# Mutating a nanobody against ribosomal protein S21

The target is 30S ribosomal protein S21, with this sequence: MSVIFNNNPFVIEKVIDLVMRERAMALSTREWKHRLAGYGYAIKETDHGQIVETLPHHVEIATLPEVMVAPRFH

The binder is a nanobody that starts as: QVQLVESGGALVQPGGSLRLSCAASGFTVSTAVVRWYRQAPGKEREWVAGIAPVISSTSYEDSVEGRFTISRDDARNTVYLQMNSLKPEDTAVYYCAAVDLASPSPLEDYWGQGTQVTVSS

Co-folded model of the target and the binder:
């Protein structure tokens, strides 16, 4: 089975905007990832940062900026 | 200007099938995240299914996976929800919602008016 990529940089940038919007609204990382699954996206944690994937096949489409440590969950 | 219109809701028997439509105007569904939600009386609105543009990725809430299929017809600018093996607990008003990823404006969520699905013997 082949996967057809849409590599439109504008759409990928807007996906990152959506992911970051949901991060700002979420109360926890678990809530954030749950919200993203409703949009069809997942986050892969790596040693070098976070990667946005499409669901259900976990196809990597973008890398998020590394997060400065400022805990949102006390 | 932006409008989402759901249609296709009906009364059906358990085990039956139904196809809902979400017709969009004012933006292009092929570059939007389109989602279906449902709300039963006295309950909170819950997410059901979604379709996203980069790889046409689809996702489903656990209780509908395998029974419901979301799809997109770019020529008609319409998103569908095919619902099979319907159960009484699927009874709800079904809403479509969209985020247009091609807009240069800040992200906004758009909602339709809803269409009633009733599963009853």

The site combines the target's helical K14, D17, L18, R21 and Y39 with its strand residues Y41, T54, V59 and I61 and nearby loops. Numbering is sequential along each chain, and mutations always belong to the binder. All structures and binding effects here are model predictions, so experiments might show something different.

## 1. L101Y/L107S

Q: Where does L101Y/L107S stand in predicted binding relative to the parent sequence, meaning the best design so far?

A: Behind it. In the parent's CDR3, L101 rests against target K14, and L107 against target D17, L18 and R21. The candidate cannot be placed reliably. Tyrosine may crowd the helix, or serine may cover too little of it.

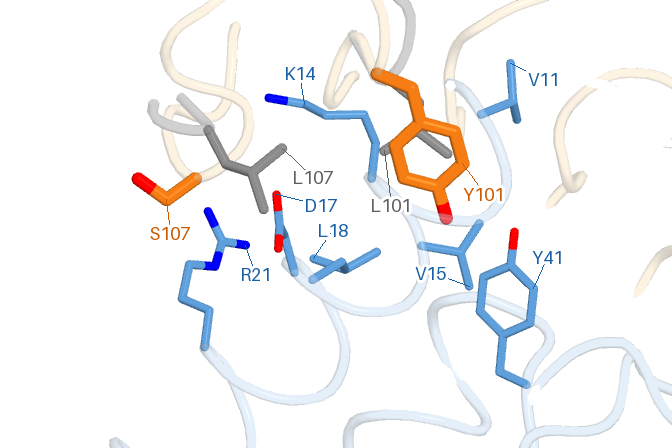
L101Y/L107S overlaid on the parent pose, with old side chains gray, new ones orange, and target residues including K14, D17, L18 and R21 blue. Throughout, dashed lines are the polar contacts of just the one model drawn; only those that persist from model to model count as bonds in the text.

## 2. R35K/L107F

Q: Is binding predicted to be tighter or looser after R35K/L107F?

A: Looser. R35 in CDR1 lies against target Y39 and hydrogen-bonds to it, while binder L107 covers the helix around target L18. No dependable pose emerges. Lysine keeps the charge but lacks arginine's flat end, and phenylalanine may fit the helix less easily.

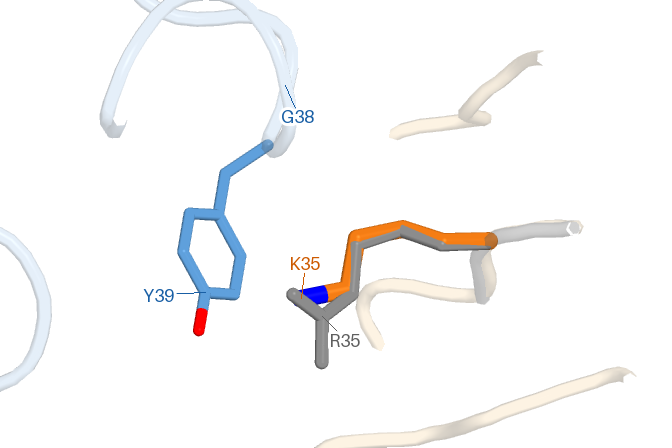
R35K overlaid on the parent pose beside target G38 and Y39.

## 3. V54P/I55L

Q: True or false: V54P/I55L boosts predicted affinity.

A: True, it goes up, and this candidate becomes the parent sequence. In CDR2, P54 keeps valine's contact with target I61 and adds F5, while L55 retains target F5 and V59 but leaves V3. Binder T31 now meets target V11, and the binder's P53 backbone hydrogen-bonds to target Y41, although binder S57 and S59 lose bonds to target G40 and A37. Proline may stiffen the loop in a useful shape, but neither mutation is tested alone.

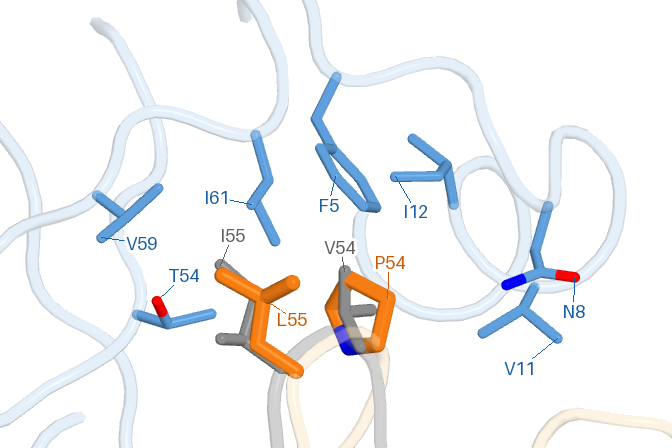
V54P/I55L with target residues including F5, V11, V59 and I61.

## 4. R35W/S105D

Q: What does R35W/S105D do to modelled affinity?

A: It lowers it sharply. Binder R35 lies against target Y39, and the backbone of S105 in CDR3 hydrogen-bonds to target K14. The candidate's placement is uncertain, but tryptophan may be too bulky, or the shift toward negative charge may be unfavorable.

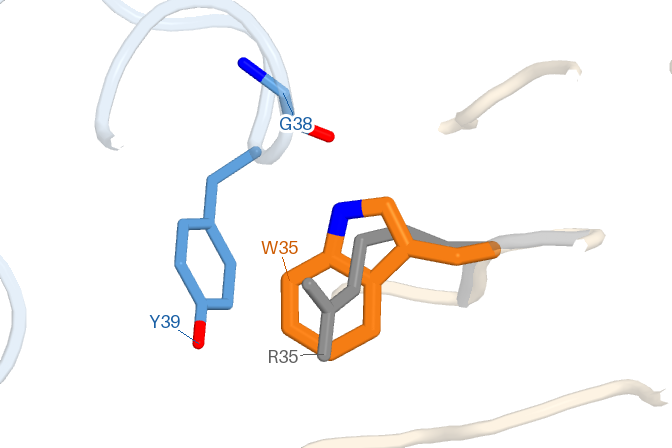
R35W overlaid on the parent pose beside target G38 and Y39.

## 5. A52N/D109E

Q: Is A52N/D109E expected to harm binding?

A: Yes, it is likely harmful. A52 in CDR2 sits against target Y41, and D109 in CDR3 forms a salt bridge with target R21. Without a trustworthy pose, the reasons are guesses: asparagine may crowd the ring, or the longer glutamate may misalign the charge pair.

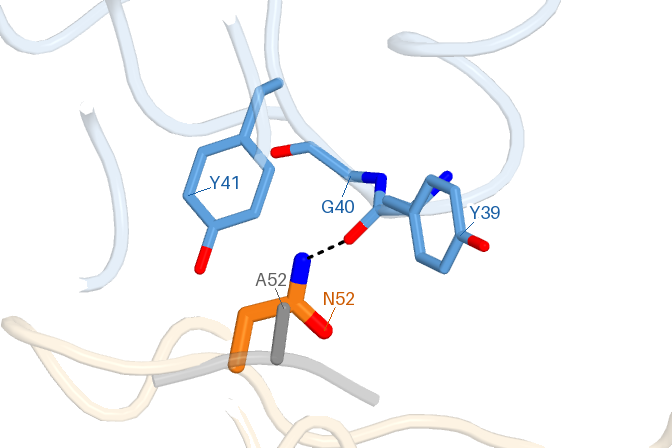
A52N beside target Y39, G40 and Y41.

## 6. P53T/D109W

Q: What is the predicted binding consequence of P53T/D109W?

A: Decline. The drop is large, and the new contacts are unresolved. In the parent, P53 touches target V11 and bonds through its backbone to target Y41. Threonine may loosen that turn, while tryptophan cannot replace the salt bridge from binder D109 to target R21.

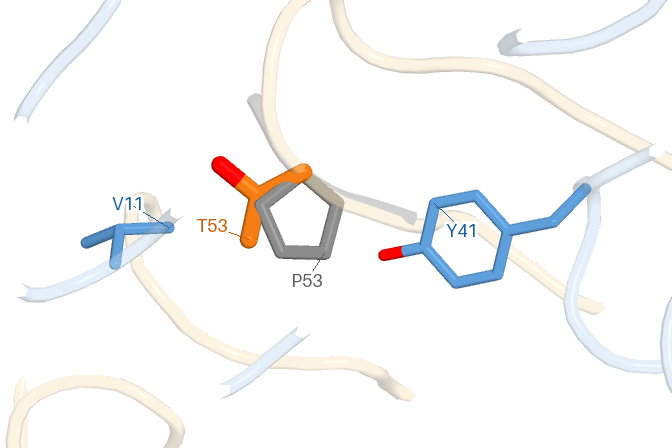
P53T beside target V11 and Y41.

## 7. A102M/L107Y

Q: How does A102M/L107Y compare with the parent sequence in computed binding?

A: It falls behind. In CDR3, A102 only grazes target F10, whereas M102 presses against F10 and V11. Binder Y107 keeps target D17 but trades L18 for R21. CDR2 gains hydrogen bonds, yet binder S103 and S105 lose their backbone bonds to target K14, and binder V33 leaves target Y41. The larger side chains may displace CDR3.

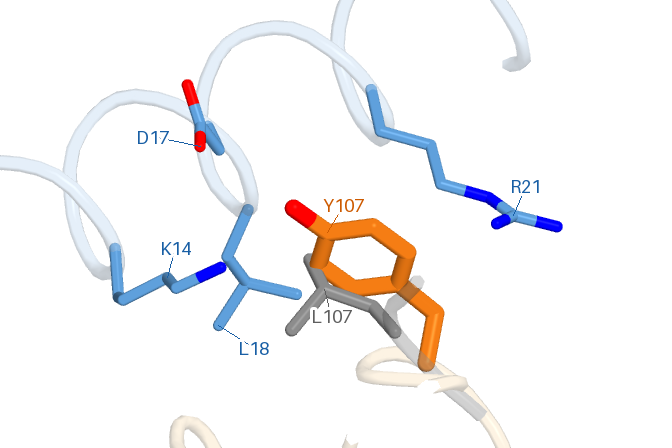
L107Y beside target K14, D17, L18 and R21.

## 8. P54I/S57V

Q: Should we expect tighter or looser binding after P54I/S57V?

A: Much looser, by prediction. Binder P54 contacts target F5 and I61, and nearby S57 hydrogen-bonds to the backbone of target L55. No reliable arrangement is found, but losing either proline's rigidity or serine's hydroxyl could unsettle CDR2.

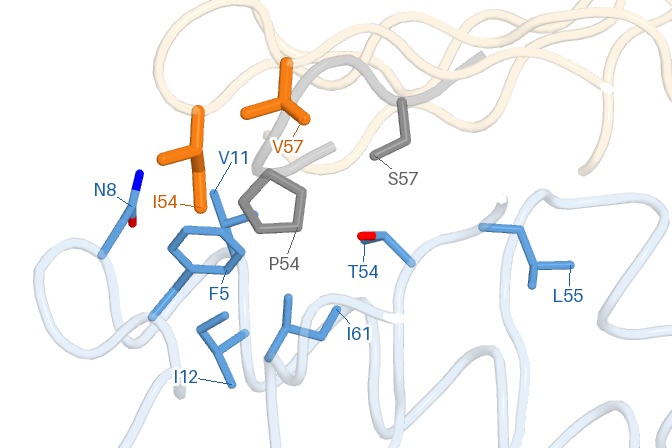
P54I/S57V with target residues including F5, T54, L55 and I61.

## 9. L55I/A102S

Q: True or false: L55I/A102S raises computed affinity.

A: False; it stays about level, and the parent sequence is kept. Binder I55 retains leucine's contacts with target F5 and V59 and adds T54. Binder S102, like alanine, only brushes target F10. Both swaps roughly preserve size, which may explain the tolerance.

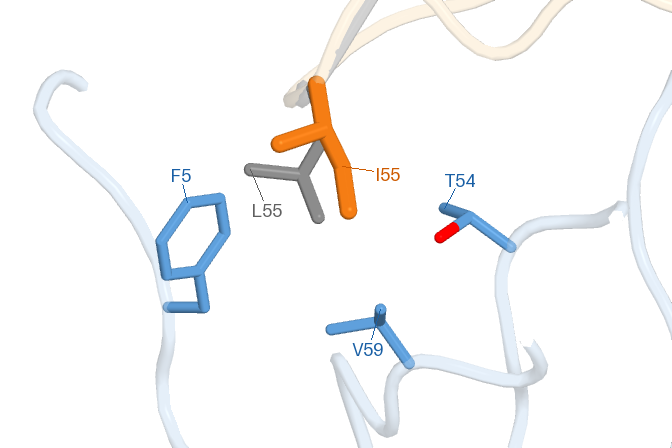
L55I beside target F5, T54 and V59.

## 10. P53N/L55I

Q: What happens to predicted affinity with P53N/L55I?

A: It falls steeply. The parent's P53 meets target V11 and Y41, and its L55 meets target F5 and V59; the candidate has no convincing pose. Since L55I is tolerated in candidate 9, replacing the nonpolar proline ring is the likelier cause.

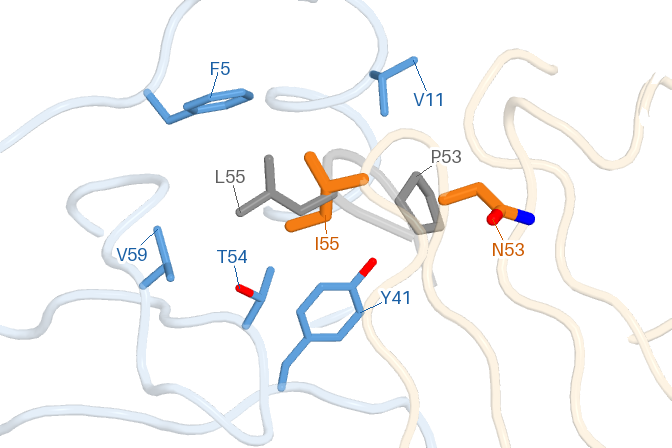
P53N/L55I overlaid on the parent pose near target F5, V11, Y41, T54 and V59.

## 11. A102G/S105E

Q: Is A102G/S105E expected to harm binding?

A: No, a large benefit is predicted, and this becomes the parent sequence, retaining V54P/I55L. Where A102 skims target F10, G102 makes a backbone hydrogen bond to target N8, which binder T31 now also touches. Binder E105 keeps serine's backbone bond to target K14. Binder S103 loses its own bond to that lysine, and binder P54 leaves target F5. Glycine may let the loop bend closer, and glutamate may complement the lysine's charge, though no salt bridge appears. Their contributions cannot be separated.

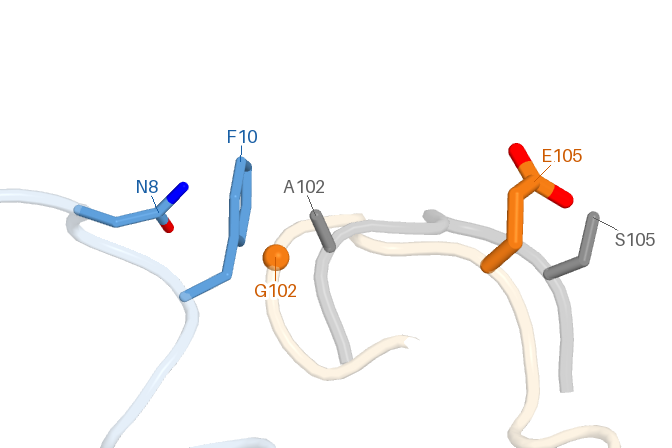
A102G/S105E with target N8 and F10.

## 12. T28S/A52G

Q: What is the modelled effect of T28S/A52G on binding?

A: None. The result is about level, so the parent sequence stays. CDR1 position 28 has no lasting target contact either way, and G52 mostly gives up alanine's contact with target Y41. Contacts with target N8 vanish, perhaps offset as binder P54 reaches target I12 and T54, and binder S57 bonds to target G40.

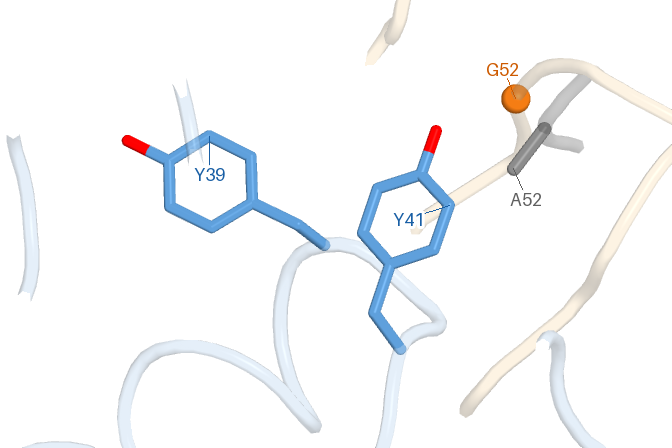
A52G beside target Y39 and Y41.

## 13. L101I/L107F

Q: Where does L101I/L107F stand against the parent sequence in predicted binding?

A: Far behind. Binder I101 keeps target K14 and V15 and adds L18; binder F107 keeps target K14, D17 and L18 and adds R21. However, binder T31 leaves target N8 and V11, and binder G102 loses its bond to N8. The new shapes may shift the loops, so extra local contact need not improve the overall fit.

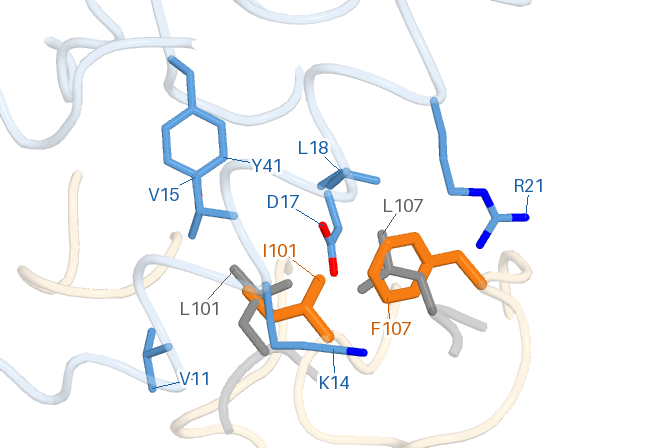
L101I/L107F with target residues including K14, V15, D17, L18 and R21.

## 14. P53N/P54V

Q: Is modelled binding tighter or looser after P53N/P54V?

A: Far looser. Binder N53 hydrogen-bonds to target Y41 but lacks proline's contact with target V11, while V54 keeps target I61 and adds T54. Binder T31 again leaves target N8 and V11, and binder G102 loses its bond to N8. Removing both prolines plausibly makes CDR2 too flexible.

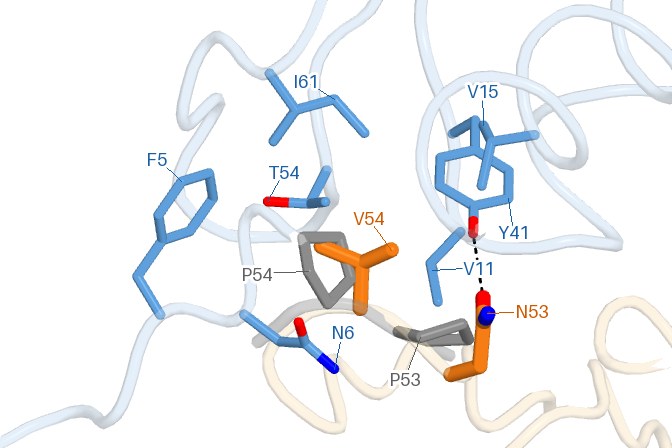
P53N/P54V with target residues including V11, Y41, T54 and I61.

## 15. T31R/D109G

Q: True or false: T31R/D109G improves expected affinity.

A: False; it goes down greatly. T31 in CDR1 nestles against target N8 and V11, and binder D109 pairs with target R21. The new pose is uncertain, but arginine may be too long for threonine's space, and glycine cannot form the salt bridge.

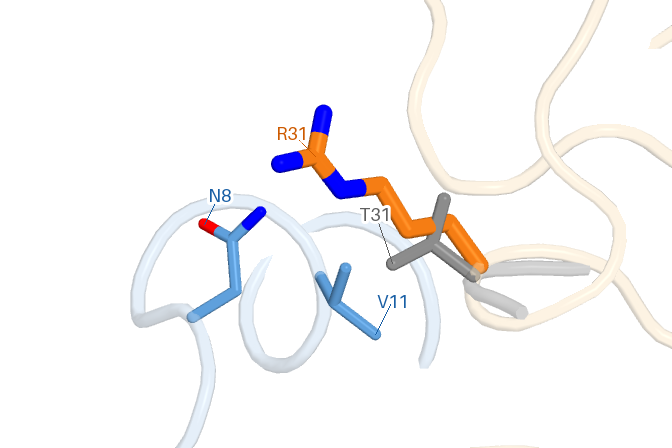
T31R beside target N8 and V11.

## 16. P54V/L107F

Q: What does P54V/L107F do to computed affinity?

A: It lowers it greatly. Binder V54 adds target T54 to the existing I61 contact, and F107 adds target R21 to K14, D17 and L18. CDR2 gains hydrogen bonds, but binder V33 leaves target Y41, and the target N8 contacts disappear. Candidate 12 loses those N8 contacts without penalty, so they cannot alone explain the drop.

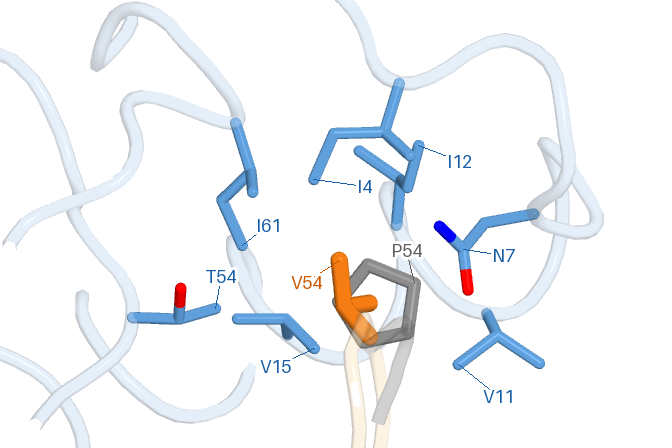
P54V with target residues including V11, I12, T54 and I61.

## What this target wants

The best design carries V54P/I55L/A102G/S105E: QVQLVESGGALVQPGGSLRLSCAASGFTVSTAVVRWYRQAPGKEREWVAGIAPPLSSTSYEDSVEGRFTISRDDARNTVYLQMNSLKPEDTAVYYCAAVDLGSPEPLEDYWGQGTQVTVSS

It is predicted to bind far better than the start, with moderate confidence in its interface.

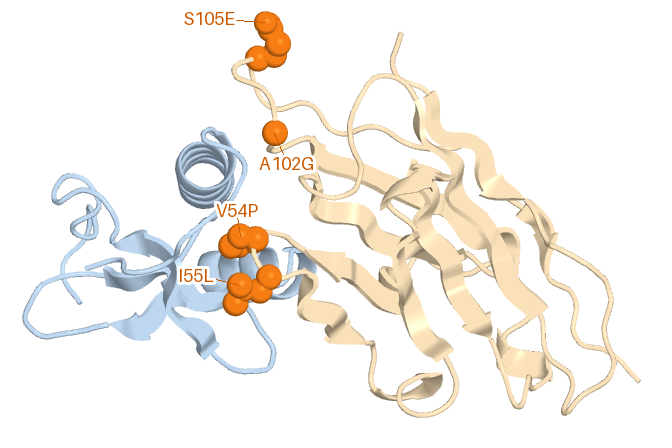
The final complex, with the target pale blue, the binder pale orange and the mutated side chains as orange spheres.

In CDR3, the predictions favor leucines at 101 and 107 against the target helix spanning K14 to L18, and aspartate at 109 opposite target R21. They also favor G102 together with E105, whose backbones bond to target N8 and K14.

In CDR2, they favor rigid prolines at 53 and 54 facing target V11, Y41 and I61, a small residue at 52, and leucine or isoleucine at 55 over target V59. In CDR1, compact T31 meets target N8 and V11, while V33 and R35 cover target Y39.

The predictions argue against aromatics at binder position 107, and against replacing either CDR2 proline, R35, L101 or D109. Because mutations come in pairs, each single-position preference remains an inference.